Mutating a minibinder against a STAS/SEC14 domain protein

The target was a STAS/SEC14 domain-containing protein from Micrococcaceae.

Target sequence: MTAAARETGRPVPEFPGESGERQTCEGGIQVWLEAPGVMRVKLPELAEVAGRHAAAAADLVRTLSKGQTFPLLLDLTRVKSVSRQARSVYGHPTVVSAYALLGDGPVDRVLAHYFLGDSPEGLPAKFFESEADALHWLGTVCDEP

Starting binder, the first template: SVEEEIIALLKRIAVAGPGERKKLSARIIRIIIEEEMSDEEVQRLIRSIQDKDKRLGDILAYVVLDDLDQ

Backbone model:
């Protein structure tokens, strides 16, 4: 991650040198740790995401984080609906430093809003329509002490 | 139906000035609240309307977003 993460006493993200393989959990949700240190979660298009699917994804996020804290990029483009319990896909706040949600258009923004609810633990969270913009923002938010 | 009533209000919003839009938007939100629609039901309603008329679905999304931001 960044020098700011080390300075603030946050765990330094594990830097494996290359991205991990995408793992698929129940419901078709894909999770992987992408170099240089972004946790990626991709919801299937047109999926109705239930709590048990999101819980499986959250467990995988925690496992892949190996006790470190990473920014998380959640791609919910054209997902059909998310249950209130699907918020567990974030993992716990102790392993995520910020949430970027990726979608296309105002309808996906509504779903992102329901997904976030009240921002977990007051962590930075923002919706984007550009993956590049989301990744840039995650870098800047995690660099600020 | 509730969906048909909301579609009618959305059509009026599409051609209304700012003041009337606010009033009509509040009526839509009141319907959603009075119907005790769950988060999932609101999401499905927006998608259903978008499938019929993308513009109206997007307008409903903005109405809901404005309410959620309060």
């Amino acid at each position: 991650m960044t020098a700011a993460a080390r300075e603030t006493g946050r765990p330094v993200p594990e830097f494996p040198g290359e991205s991990g393989e995408r793992q698929t959990c129940e419901g078709g949700i894909q999770v992987w740790l992408e170099a240089p240190g972004v946790m990626r979660v991709k919801l299937p298009e047109l999926a109705e995401v239930a709590g048990r699917h999101a819980a499986a994804a959250a467990d995988l996020v925690r496992t892949l984080s190996k006790g470190q804290t990473f920014p998380l990029l959640l791609d919910l483009t054209r997902v059909k609906s998310v249950s209130r319990q699907a918020r567990s896909v974030y993992g716990h706040p102790t392993v995520v430093s910020a949430y970027a949600l990726l979608g296309d258009g105002p309808v996906d923004r509504v779903l992102a809003h329901y997904f976030l609810g009240d921002s977990p633990e007051g962590l930075p969270a923002k919706f984007f329509e550009s993956e590049a913009d989301a990744l840039h923002w995650l870098g800047t938010v995690c660099d600020e002490p | 139906s509730v969906e048909e009533e909301i579609i009618a209000l959305l059509k009026r919003i599409a051609v209304a000035g700012p003041g009337e839009r606010k009033k009509l938007s509040a009526r839509i939100i009141r319907i959603i609240i009075e119907e005790e629609m769950s988060d999932e039901e609101v999401q499905r309603l927006i998608r259903s309307i978008q499938d019929k008329d993308k513009r109206l679905g997007d307008i409903l999304a903005y109405v809901v977003l404005d309410d959620l931001d309060q």

All structures and outcomes described here were predicted by computation, and none was tested experimentally.

The first variant carried A61→K, in helix 4 of the binder, and its predicted hold on the target was far looser. A61 had rested against the target's P106 and V107, whereas with lysine the binder could not be placed reliably. A long, charged side chain probably did not fit where a methyl group had met nonpolar residues. The starting design remained the template.

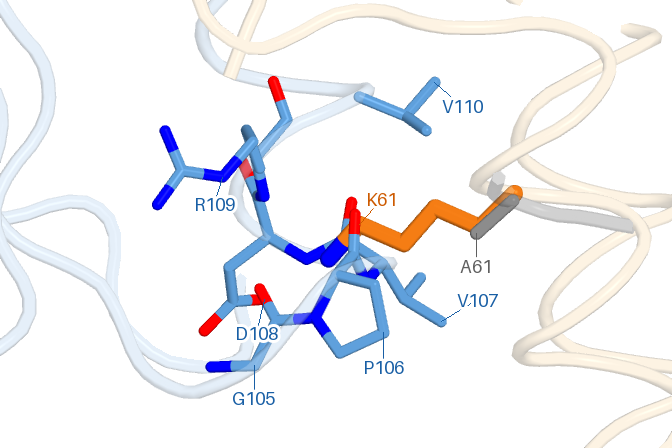
A61→K laid onto the template's pose, with the old side chain gray, the new one orange, and target residues including P106 and V107 blue. Here and below, any dashes link polar atoms that lie close in one sampled model; only those that persist from model to model count as bonds in the text.

Per the model, L68→F in helix 4 probably boosted affinity. Leucine had touched the target's H113 and Y114; phenylalanine kept both and also reached V110, suggesting that the larger ring filled this patch better. Elsewhere, binder V64 gained contact with target V110 and binder L65 with target P106, while binder D69 lost its hydrogen bond to H113. This variant became the template.

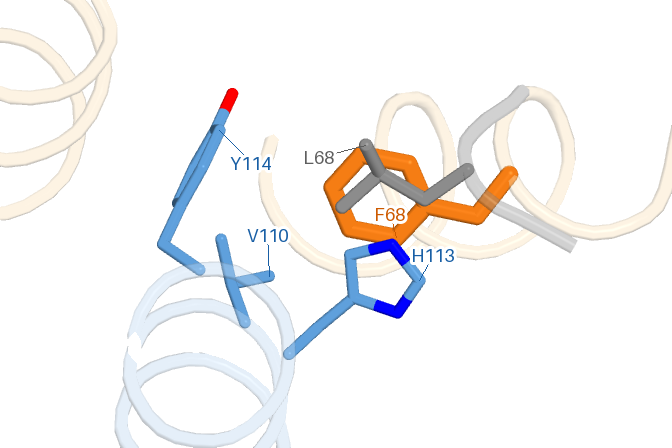
L68→F beside target residues V110, H113 and Y114.

After D39→G in helix 3, the binder was predicted to hold on far more loosely than the template did. Aspartate had formed a salt bridge with target R84 and leaned on Y114, which glycine only grazed. Binder Q43, R47 and F68 also lost contact with target S81, R78 and V110, respectively. The missing charge pair was a likely cause, perhaps compounded by glycine's tendency to destabilize helices.

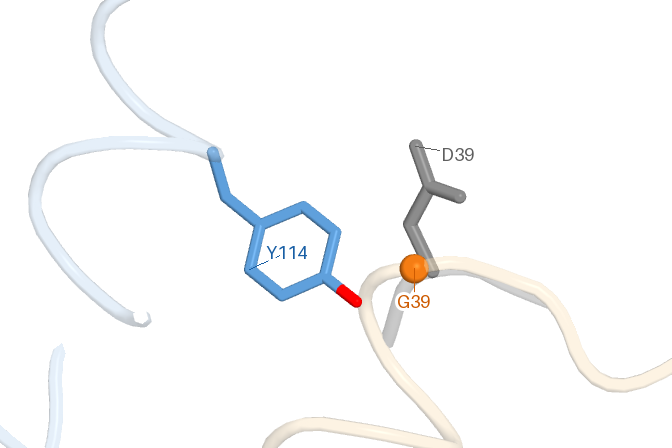
D39→G near target Y114, with the old binder laid onto the new pose.

The mutation Q50→L in helix 3 greatly weakened modelled binding. Both glutamine and leucine lay against target V107, and binder R47 even gained a contact with target K80. The contacts did not explain this loss, and the template kept Q50.

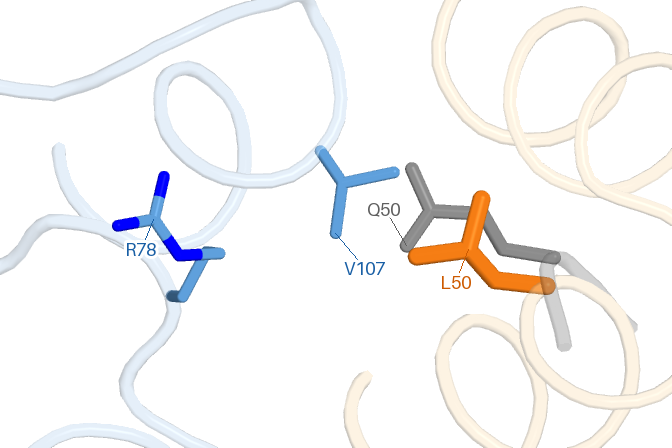
Q50→L with target residues R78 and V107.

L65→S in helix 4 was a large loss for predicted binding. Leucine had nestled against the target's P106, R109 and V110, but the serine variant had no dependable binding position. A small polar side chain presumably could not replace the nonpolar surface that leucine offered to this target helix.

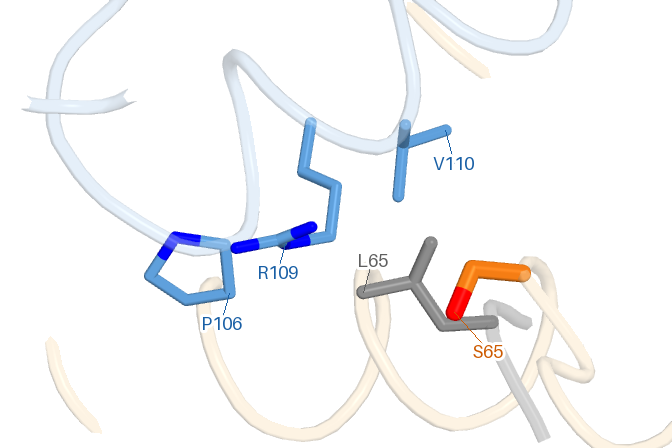
L65→S laid onto the template's pose, beside target P106, R109 and V110.

The prediction for D58→L, in helix 4, was much weaker binding. Aspartate had touched target P106, and with leucine the arrangement of the complex became uncertain. Leucine might seem a natural partner for a proline ring, so that contact alone did not explain the preference for aspartate.

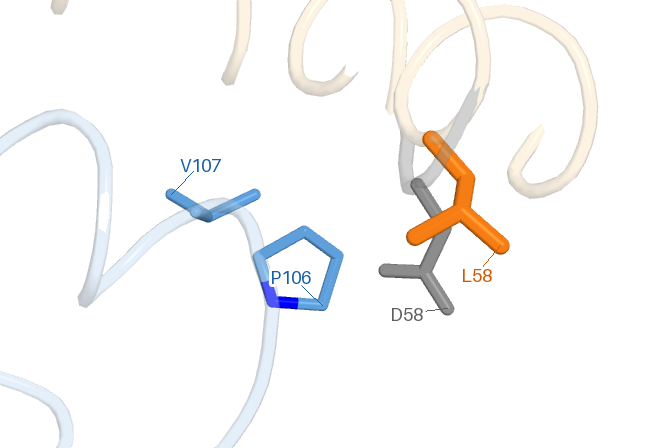
D58→L near target residues P106 and V107.

With L65→V, the binder's computed hold was far looser. No trustworthy placement emerged to replace leucine's fit against target P106, R109 and V110. Valine is nonpolar, but it is shorter, branches close to the backbone and suits helices less well. Together with the serine result, this suggested that the position needed leucine's reach and shape as well as its hydrophobicity.

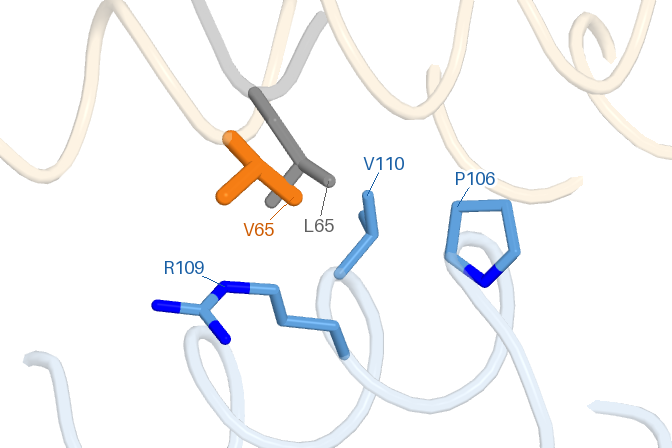
L65→V with target residues P106, R109 and V110.

According to the model, R47→Y in helix 3 probably lowered affinity. Arginine had touched target R78 and V107, hydrogen-bonded to the backbone of V79 and formed a salt bridge with D108. Tyrosine gave these up and lay against the target's loop residues L46 and K80. The new packing apparently did not repay what was lost, and the template kept R47.

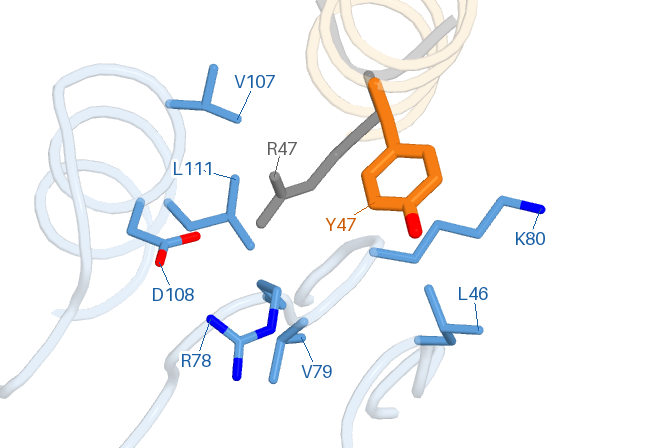
R47→Y among target residues including L46, V79, K80 and D108.

After A61→F, the binder was expected to grip the target far more loosely than the template did. Alanine's snug position against target P106 and V107 gave way to an uncertain docking. Since a charged chain and a nonpolar ring had now both fared badly here, size was the likeliest shared problem.

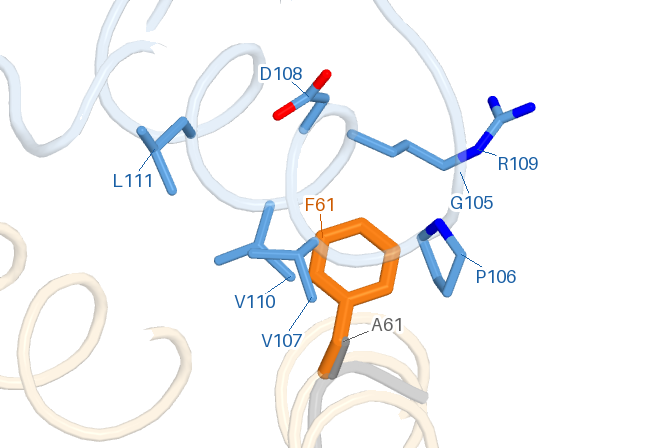
A61→F laid onto the template's pose, with target residues G105 through L111.

The mutation F68→Y sharply weakened predicted binding. Tyrosine still met target H113 and Y114, but it lost the contact with V110 that phenylalanine had made. The two side chains differ only by a hydroxyl, which is costly to bury without a hydrogen-bond partner and may have shifted the ring away from the valine.

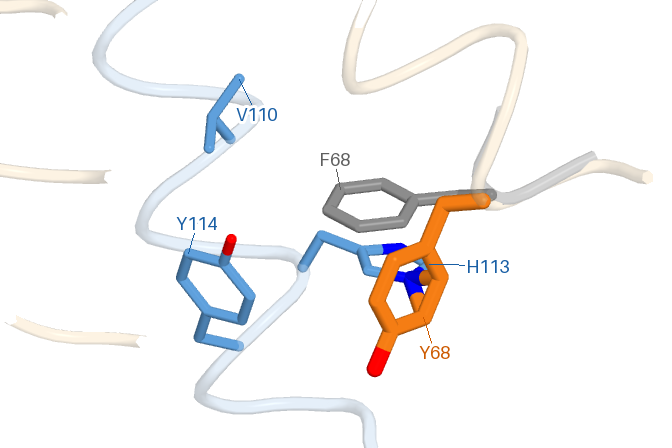
F68→Y beside target residues V110, H113 and Y114.

R47→F was a gain for modelled binding. Phenylalanine gave up arginine's salt bridge to target D108 and its backbone hydrogen bond, settling instead against target L46, V79 and K80. Tyrosine had made a similar trade without reaching V79, so a wholly nonpolar ring may have seated well enough against these loops to outweigh the lost polar bonds. This variant, carrying F47 and F68, became the template.

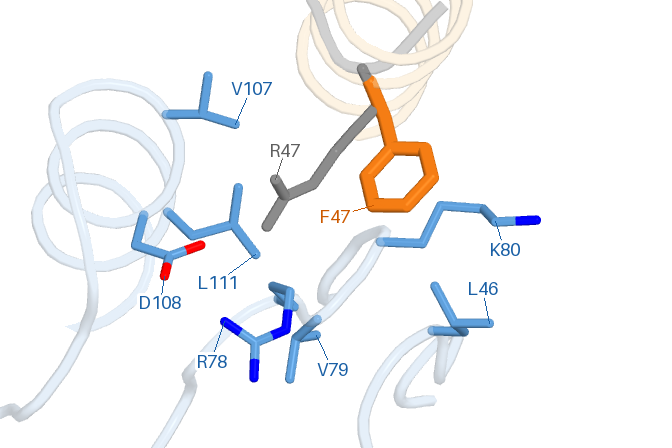
R47→F among target residues including L46, V79, K80 and D108.

On the next prediction, F47→M made binding much weaker. Of the ring's target partners, methionine kept K80 but lost L46 and V79, and binder Q43 also lost contact with target S81. A slender, flexible chain apparently could not cover the loops as a broad, rigid ring had, even though both are hydrophobic.

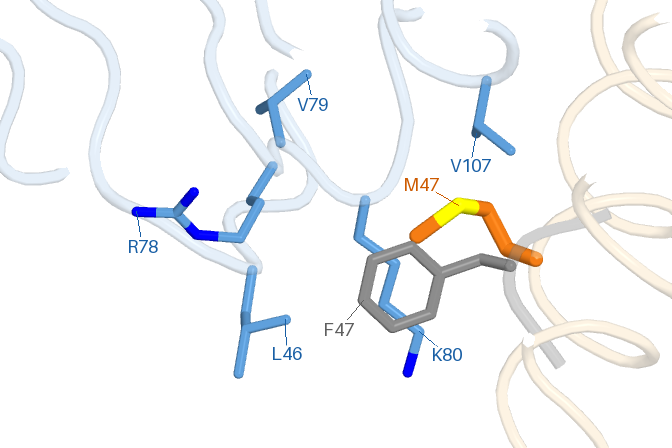
F47→M with target residues including L46, V79 and K80.

The change G57→Y, in helix 4, left the predicted hold far looser. Glycine had only brushed target V107. Tyrosine lay against target Y114 and made a backbone hydrogen bond to it, but the binder as a whole now sat differently on the target. The original arrangement probably had no room for the ring, so the new contacts were better read as a sign of displacement than as additions to the interface.

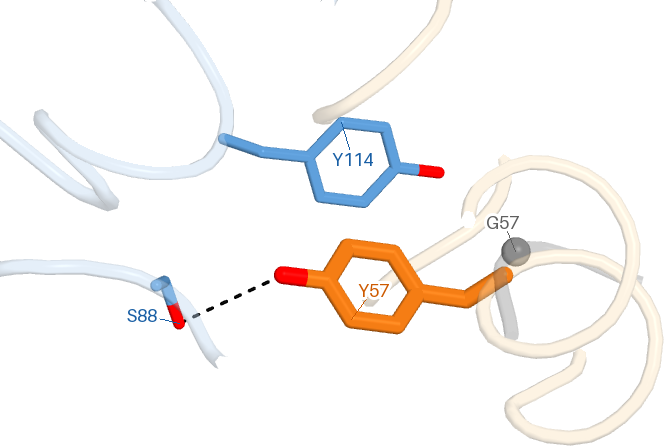
G57→Y near target S88 and Y114, with the old binder laid onto the new pose.

Per the model, F68→K probably lowered affinity by a wide margin. Phenylalanine had spanned target V110, H113 and Y114, whereas the lysine variant found no convincing position. Lysine removed the ring and brought a charge to a largely nonpolar patch. As with tyrosine, a polar tip seemed unwelcome here.

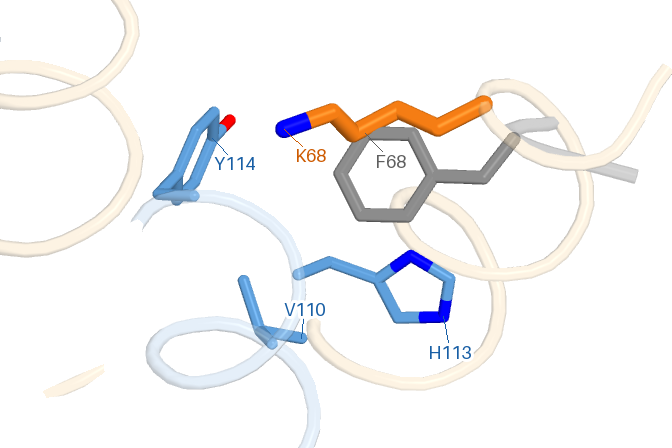
F68→K laid onto the template's pose, beside target V110, H113 and Y114.

After L65→A, the modelled binder held on far more loosely than the template did. Without leucine against target P106, R109 and V110, its placement was again unreliable. Alanine favors helices, so this result pointed to lost side-chain packing, more than helix stability, as the problem common to serine, valine and alanine.

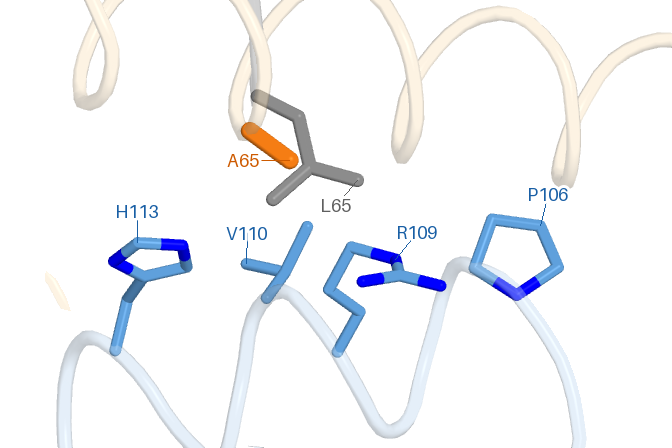
L65→A with target residues P106, R109, V110 and H113.

V42→I and Q50→Y, made together in helix 3, were a gain for predicted binding. Position 42 only skimmed target Y114 before and after, and tyrosine lay against target V107 as glutamine had. The new contacts appeared elsewhere: binder D39 added a salt bridge with target R87, and binder F47 reached target R78. The helix may have settled a little differently, but neither mutation was tried alone, so neither could take the credit. Both were carried forward.

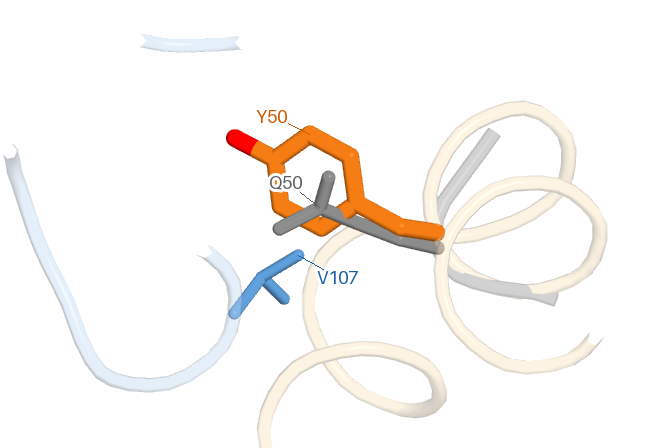
Q50→Y beside target residue V107.

That variant was the best overall. It carried V42→I, R47→F, Q50→Y and L68→F, had a confidently modelled interface, and was predicted to bind far better than the starting design.

Final binder: SVEEEIIALLKRIAVAGPGERKKLSARIIRIIIEEEMSDEEIQRLIFSIYDKDKRLGDILAYVVLDDFDQ

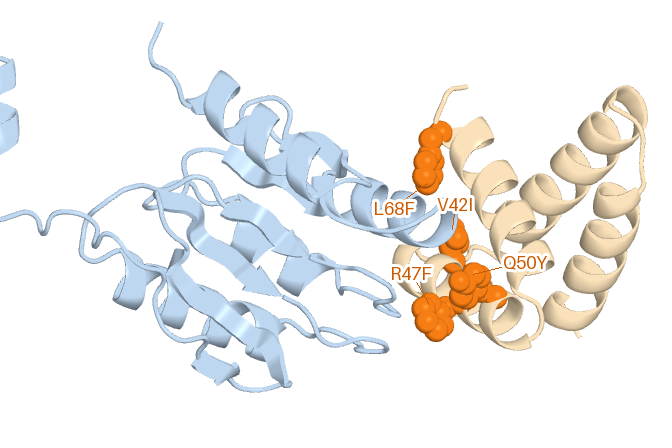
The whole final complex, with the target pale blue, the binder pale orange, and side chains that differ from the start as orange spheres.

Taken together, the predictions favored a binder whose helix 4 lay along the target helix bearing P106, V107, V110, H113 and Y114. On the binder, this called for leucine at 65, where every shorter replacement fared badly, and phenylalanine at 68, which outdid leucine, tyrosine and lysine. Positions 57 and 61 did best kept small, as glycine and alanine, and aspartate was preferred to leucine at 58. Binder Y62 and V64 added packing but were never varied.

On binder helix 3, the predictions favored aspartate at 39, facing target R84 and R87, and phenylalanine at 47, covering target L46 and the loop from R78 to K80. Binder I42 and Y50 were supported only as a pair. Binder E40, Q43 and I46 also sat in the interface, with Q43 hydrogen-bonding to the backbone of target V82, though no alternatives were tried. The changes to avoid, on these predictions, were bulk at 57 or 61, a shorter chain at 65, a hydroxyl on the ring at 47 or 68, methionine at 47, lysine at 68, glycine at 39, and leucine at 50 or 58.